The target is the Cu-Zn superoxide dismutase-like protein OPG175 from Chordopoxvirinae.

Target sequence: MAVCIIDHDNIRGVIYFEPVHGKDKVLGSVIGLKSGTYSLIIHRYGDISQGCDSIGSPEIFIGNIFVNRYGVAYVYLDTDVNISTIIGKALSISKNDQRLACGVIGISYINEKIIHFLTINENGV

Starting nanobody, numbered sequentially along the chain: QVQLVESGGALVQPGGSLRLSCAASGFTISNSYMRWYRQAPGKEREWVAGILVIFDLMSYEDSVKGRFTISRDDARNTVYLQMNSLKPEDTAVYYCAKAPGPYSDDPYEYWGQGTQVTVSS

Backbone model:
């Protein structure tokens, strides 16, 4: 299981990559963005030494996320990415070819309560 | 049913500090995106800070970043706003709010009555 922490200006997020029988899942939340649609993209390098300018070329488009009018996105996507191959790379949140935030993908300590909350809570709990 | 009660607003001098509290009932803050707003006289209400409690994710409006801290006490079902280095421009009624959660059929944001913060010499 992998995790990316986003802490870039006022944009804060946590994104998990959960291995699942069938398709793997991308789960999490992001706050601090204006409402709209954004792209999750994996980049060549996990090098944030110059913020998002040092993470290299886009490699994998994970999917789109939607930020609601309150500035929060609740992320739930399927992915075919091999989770072991992305450890140490960067994940960006991008719009119109601009990288608005990014973070390094690491090995996760799983919190099953959080994952359960994100995957099956259709009642908004 | 959903109720939010703000407290802690006061008159303070510039450079002073206040801690606002938001006591919540009718829901559990641990599953919620909680926000502080403020509204100065003659101005539109503006977002100040937010906390997505389950992930402990906090975000702030640029003018308060580094001076204000949002936090919570899950046992008391309460959110706080610690305000340091207060300026006259921070004078406003401060509101606590609960944003809609993921997959919620209830699209409404719920607000408290507000608490007055006044920063003047």
């Amino acid at each position: 299981m992998a995790v990316c922490i986003i802490d870039h200006d006022n944009i804060r997020g946590v994104i998990y990559f959960e291995p699942v029988h069938g398709k793997d899942k991308v789960l999490g939340s992001v706050i601090g963005l204006k409402s709209g649609t954004y792209s999750l993209i994996i980049h060549r390098y996990g090098d944030i030494s110059q913020g998002c300018d040092s993470i290299g070329s886009p490699e994998i488009f994970i999917g789109n996320i939607f930020v609601n009018r309150y500035g929060v996105a609740y992320v739930y996507l399927d992915t075919d990415v091999n989770i072991s191959t992305i450890i140490g790379k960067a994940l960006s949140i991008s719009k119109n070819d601009q990288r608005l935030a990014c973070g390094v993908i690491g090995i996760s300590y799983i919190n099953e309560k959080i994952i359960h909350f994100l995957t099956i809570n259709e009642n908004g709990v | 049913q959903v109720q939010l009660v703000e407290s802690g607003g006061a008159l303070v001098q510039p450079g002073g500090s206040l801690r606002l509290s938001c006591a919540a009932s009718g829901f559990t803050i641990s599953n919620s995106y909680m926000r502080w707003y403020r509204q100065a006289p003659g101005k539109e209400r503006e977002w100040v800070a937010g906390i997505l409690v389950i992930f402990d994710l906090m975000s702030y409006e640029d003018s308060v970043k580094g001076r204000f801290t949002i936090s919570r006490d899950d046992a008391r079902n309460t959110v706080y706003l610690q305000m340091n280095s207060l300026k006259p421009e921070d004078t406003a009624v401060y509101y606590c709010a609960k944003a809609p959660g993921p997959y919620s059929d209830d699209p409404y944001e719920y607000w408290g009555q507000g608490t007055q913060v006044t920063v003047s010499s």

All structures and outcomes here are computed rather than measured, with each binding verdict predicted from a modelled interface.

What happens when the binder takes L57->Y and Y108->W? L57, in CDR2, rests against target R12, G13 and I31, while Y108, in CDR3, only grazes target Y70.

Prediction: Predicted affinity is much lower than for the starting design, and no reliable binding pose emerges. Tyrosine may be too bulky for the leucine's spot, but either change could be responsible.

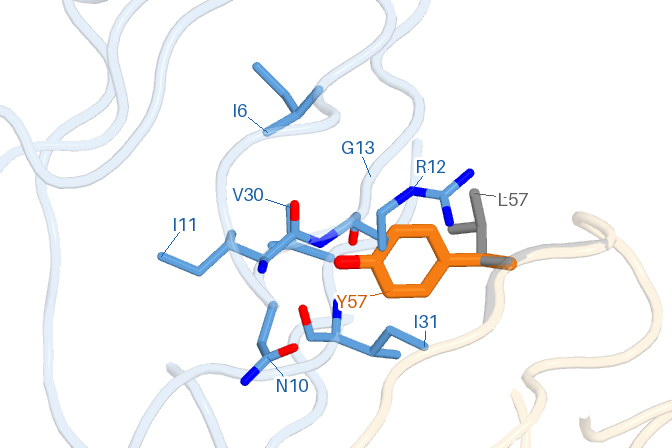
L57->Y overlaid on the earlier pose, with the old side chain gray, the new one orange, and target residues including R12, G13 and I31 blue. Throughout, dashed lines are the polar contacts of just the one model drawn; the text follows the consensus of the predictions, so the two can differ.

How does CDR3 respond to two prolines, A99->P and G101->P? A99 contacts target Y70, and G101 brushes target Y74.

Prediction: This mutant has lower predicted affinity. P99 keeps the Y70 contact and P101 reaches target G124 and V125, so the contacts don't explain the drop. The prolines may restrict the loop unfavorably.

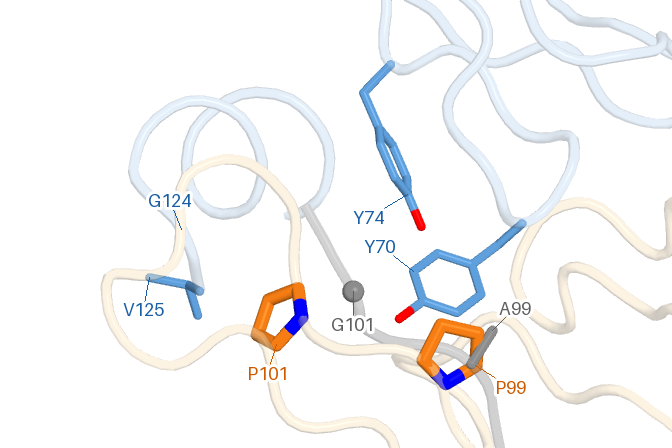
G101->P and A99->P with target Y70, Y74, G124 and V125.

What about N31->Y, Y33->K, M58->T and Y103->L together? N31 skims target F117, and Y33 lies against target I31, Y70 and V72. M58's backbone hydrogen-bonds to target R12, and Y103 touches target N121.

Prediction: Predicted affinity is far lower, with no dependable pose. One plausible cost is putting a charged lysine where an aromatic ring covers a largely nonpolar patch.

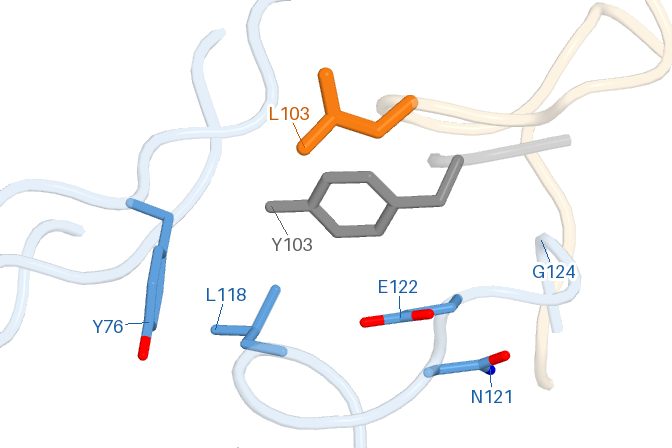
Y103->L overlaid on the earlier pose, near target Y76, L118 and N121.

How do Y33->N, G50->L, I54->G and S104->D fare? Y33 covers target I31, Y70 and V72, G50 just reaches target I31, and I54 meets target F117. S104 has no steady partner.

Prediction: The mutant is much lower in predicted affinity and cannot be placed with confidence. Shrinking positions 33 and 54 probably removes hydrophobic contact, while L50 may crowd the interface.

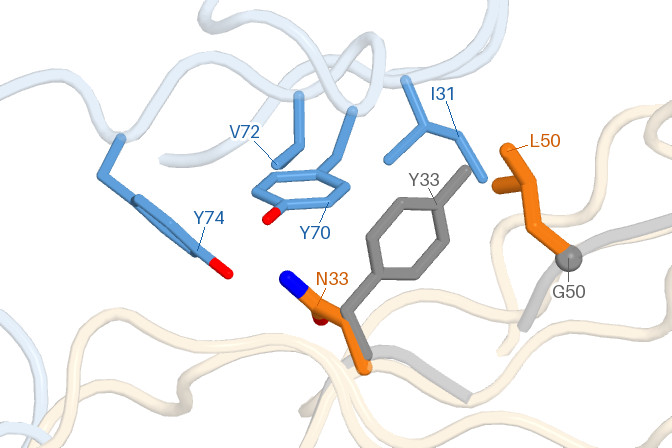
Y33->N and G50->L overlaid on the earlier pose, with target I31, Y70 and V72.

What if I54->V is paired with G101->W? I54 leans on target F117, and G101 sits at the edge of target Y74.

Prediction: Predicted affinity ends up far lower, and the pose is uncertain. Tryptophan in place of glycine is the more drastic change and may distort CDR3, though its effect is not isolated.

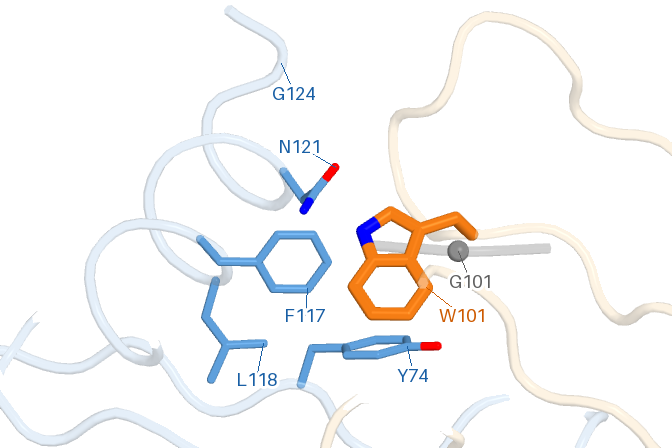
G101->W with target Y74, F117 and N121.

What do two methionines, F55->M and Y103->M, do? F55 nestles against target V14, S29, I114 and L118, while Y103 touches target N121.

Prediction: Predicted affinity is higher, and this mutant becomes the running best. M55 keeps the same partners, and M103 adds target Y76 and I120. Binder L52 also trades target I31 for F117. Flexible methionine may fit these nonpolar surfaces well, but neither change can take sole credit.

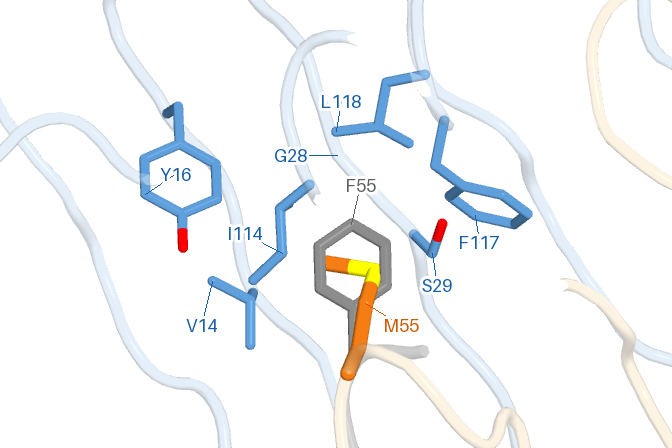
F55->M among target V14, S29, I114 and L118.

On this new background, what comes of G26->L and P102->L? G26 makes no lasting contact, and P102 sits against target Y74 and F117.

Prediction: The pair gives lower predicted affinity. L102 retains both partners, but binder P100 loses a backbone hydrogen bond to target Y74, and binder L52 and M55 lose target F117 and S29, respectively. Leucine's bulk may nudge the loops out of place.

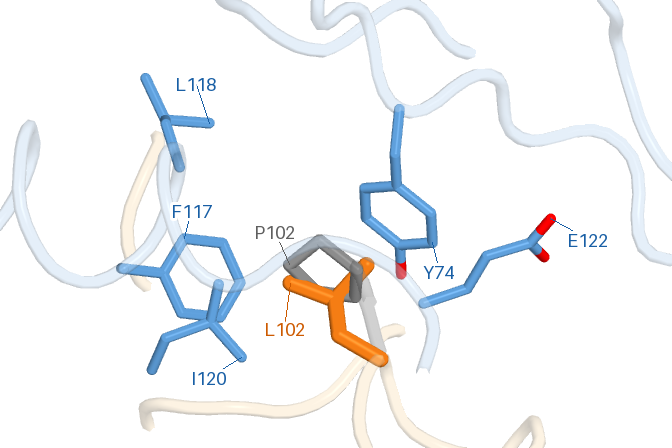
P102->L beside target Y74 and F117.

Where do G50->W and Y110->H lead? G50 lightly touches target I31, and Y110 has no regular partner on the target.

Prediction: They lead to much lower predicted affinity and no trustworthy pose. Both mutants that enlarge position 50 fare this way, suggesting little room there, although each carries other changes.

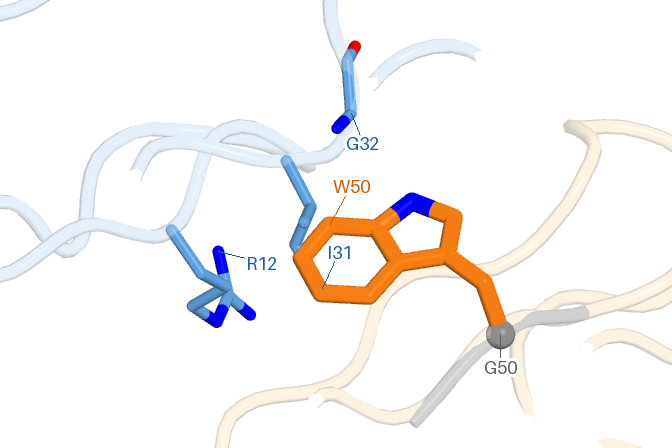
G50->W overlaid on the earlier pose, near target R12, I31 and G32.

How about M58->Q with G101->M? In the running best, M58 only skims target R12 and I31, as G101 does target Y74 and E122.

Prediction: Predicted affinity comes out lower. Q58 stays peripheral, while M101 settles against target Y74 and F117. Binder P100 loses its hydrogen bond to target Y74, and binder L52 and M55 each give up packing, so the added side chain may displace useful contacts.

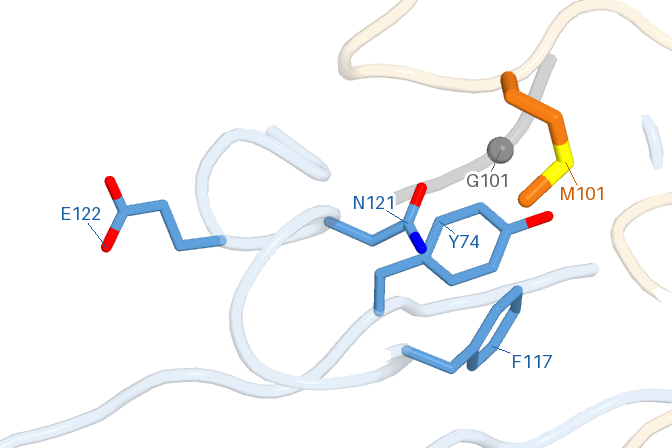
G101->M with target Y74, F117, N121 and E122.

What if R35->L and P102->G accompany the reversions M55->F and M103->Y? R35 touches target Y70 and hydrogen-bonds to its backbone, and P102 contacts target Y74 and F117. M55 meets target V14, S29, I114 and L118, and M103 meets target Y76, I120 and N121.

Prediction: With higher predicted affinity, all four changes enter the running best. The pose shifts, and Y103 now hydrogen-bonds to target S29 and the G28 backbone while lying against Y74, F117, L118 and N121. F55 adds target Y16, L35 keeps target Y70, and binder E109 gains a salt bridge to target R69.

The same tyrosine does much less in the starting design. Glycine at 102 may free the loop to seat it, though no mutant tests that alone.

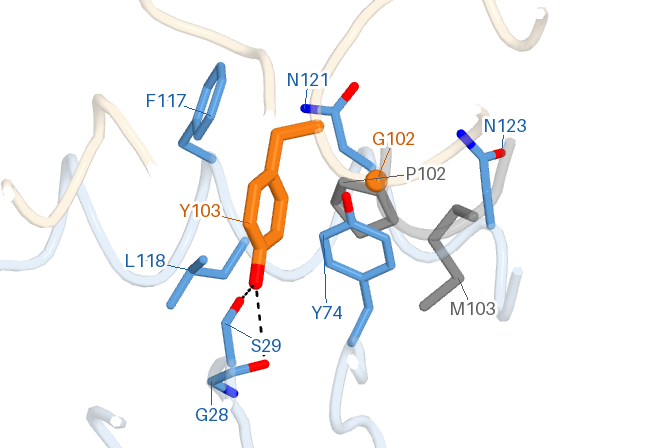
M103->Y and P102->G, with the old binder overlaid on the new pose, near target G28, S29, Y74 and F117.

What follows from A99->P and Y103->F? A99 touches target Y70, and Y103 hydrogen-bonds to target G28 and S29, its ring beside Y74 and F117.

Prediction: Predicted affinity is far lower. P99 still meets target Y70, and F103 contacts target L27, Y74 and F117 without the hydrogen bonds. The missing hydroxyl is a likely cause, but A99->P also appears in an earlier setback.

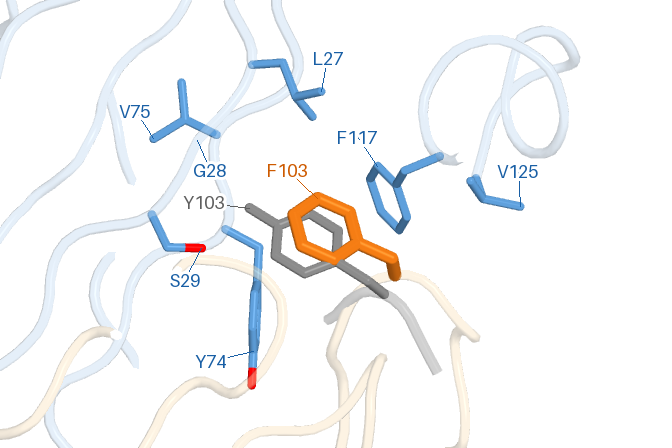
Y103->F, with the old binder overlaid on the new pose, near target L27, G28, S29 and Y74.

How does the binder take Y33->H, P100->I, G102->S and Y103->L? Y33 rests on target I31 and V72, and P100 on target Y70. G102 grazes target Y74, N121 and V125, and Y103 bonds to target G28 and S29.

Prediction: Much lower predicted affinity results, with no settled pose. Leucine cannot replace the tyrosine's side-chain hydrogen bonds, and the neighboring changes may reshape CDR3.

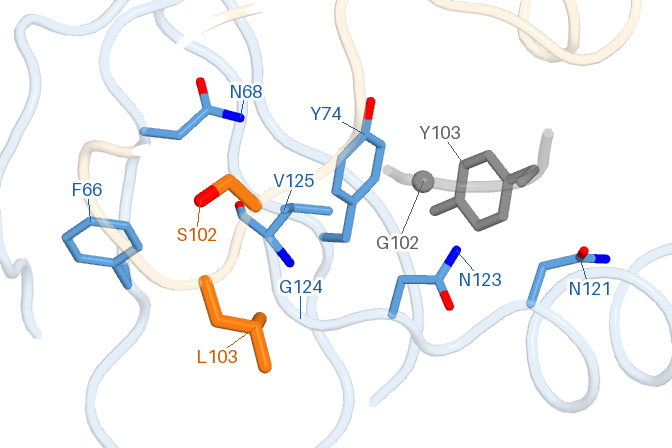
Y103->L and G102->S overlaid on the earlier pose, with target Y74, N121 and V125.

What is the effect of S32->A and Y108->F? Neither old residue consistently touches the target.

Prediction: Predicted affinity is essentially unchanged, and neither change is kept. The new residues also make no steady contact, which probably explains why removing these hydroxyls matters little.

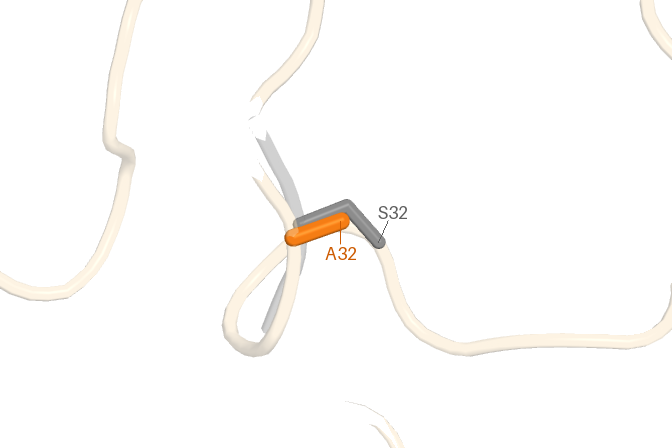
S32->A, with no target residue close enough to draw.

And P100->L, G102->T, Y103->S and E109->Y? P100 contacts target Y70, G102 brushes target Y74, and Y103 bonds to target G28 and S29. E109 pairs with target R69 and hydrogen-bonds to target Y70.

Prediction: This mutant's predicted affinity is far lower, and its placement is unreliable. Losing both the ring at 103 and the negative charge at 109 plausibly removes CDR3's main anchors.

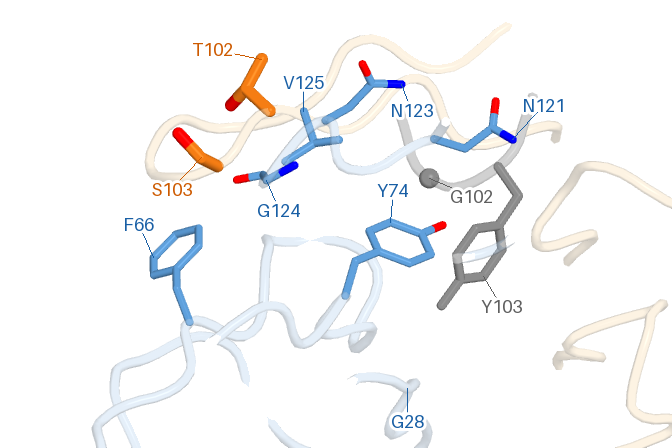
Y103->S and G102->T overlaid on the earlier pose, with target G28, Y74 and N121.

What happens when Y108->F comes with V53->G? Neither Y108 nor V53 has a stable target contact.

Prediction: Predicted affinity is higher, so both changes join the running best. Neither new residue engages the target, but binder F55 gains target G28. Since Y108->F makes no evident difference alongside S32->A, glycine relaxing CDR2 is the likelier explanation, though an unproven one.

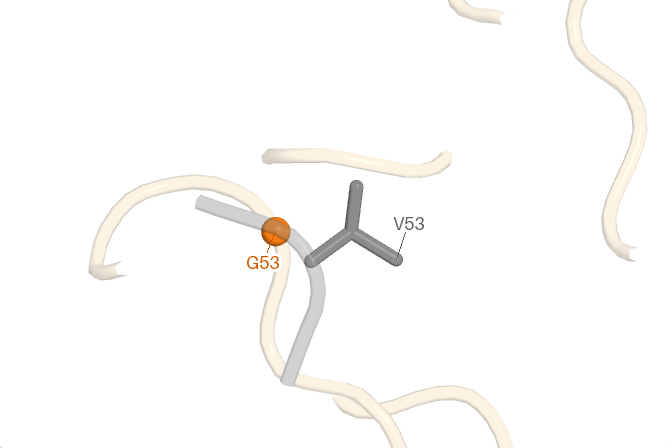
V53->G, with no target residue within drawing range.

What do I54->H, S59->H, S104->R and P107->V bring? I54 grazes target H116, S104 grazes target V125, and P107 has no steady partner. S59 touches target I31 and hydrogen-bonds to the target's N10 backbone.

Prediction: Together they leave predicted affinity much lower. H54 reaches target L118 and H59 adds contacts with target N10 and G32, while R104 and V107 contribute little or no contact. Binder D62 and K65 lose their hydrogen bonds to target N10, so the larger residue at 59 may disrupt that polar network.

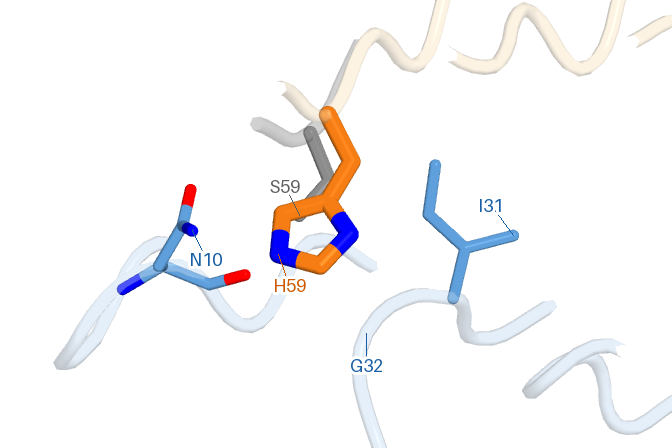
S59->H with target N10, I31 and G32.

How do two isoleucines, L52->I and G102->I, perform? L52 lies against target I31, and G102 lightly touches target Y74, N121 and V125.

Prediction: Predicted affinity is far lower. I52 keeps target I31 and I102 presses on target Y74, but binder Y103 loses its hydrogen bond to target S29, and binder F55 loses target G28. A branched side chain at 102 may unseat the neighboring tyrosine.

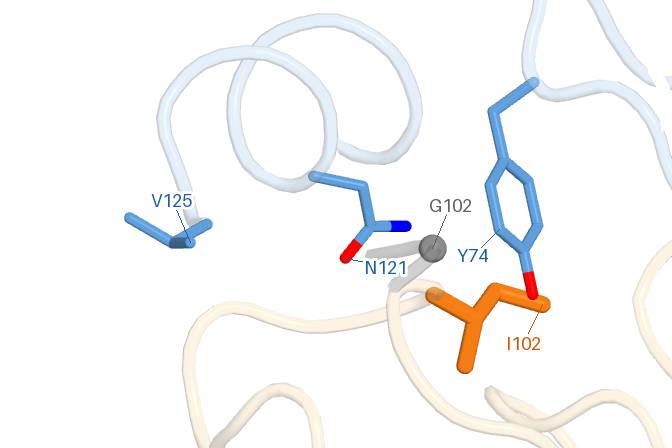
G102->I with target Y74, N121 and V125.

The best design overall carries R35->L, V53->G, P102->G and Y108->F. Its predicted affinity is much higher than the starting design's, and its interface is modelled with confidence.

Final sequence: QVQLVESGGALVQPGGSLRLSCAASGFTISNSYMLWYRQAPGKEREWVAGILGIFDLMSYEDSVKGRFTISRDDARNTVYLQMNSLKPEDTAVYYCAKAPGGYSDDPFEYWGQGTQVTVSS

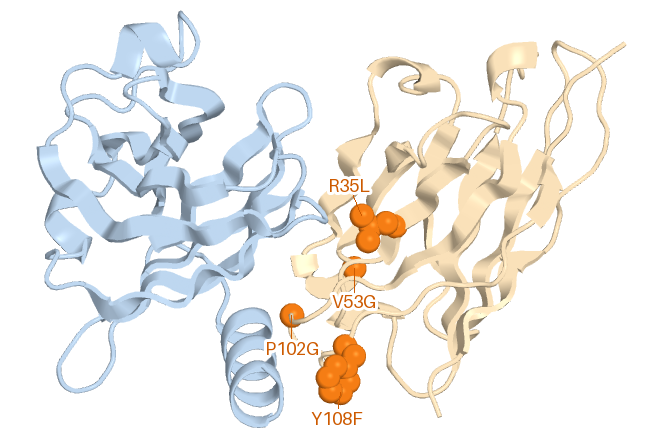
The final complex, with the target pale blue, the binder pale orange, and side chains that differ from the start as orange spheres.

For this target, the predictions favor a tyrosine at binder position 103, hydrogen-bonded to target G28 and S29 with its ring against Y74 and F117. They also favor hydrophobic cover from binder Y33, L52, F55 and L57 across target V14, Y16, I31 and V72. Target Y70 is surrounded by binder L35, Y37, A99, P100 and W111, with acidic E109 pairing with target R69. Binder S59, D62, K65 and the Y60 backbone supply hydrogen bonds to target N10.

Glycine is favored at binder positions 50, 101 and 102, and probably 53. The changes to avoid appear to be bulk at 50, 59, 101 or 102, proline at 99, replacing Y33, and removing the seated Y103's hydroxyl. Every mutant combines changes, so each of these preferences is an inference.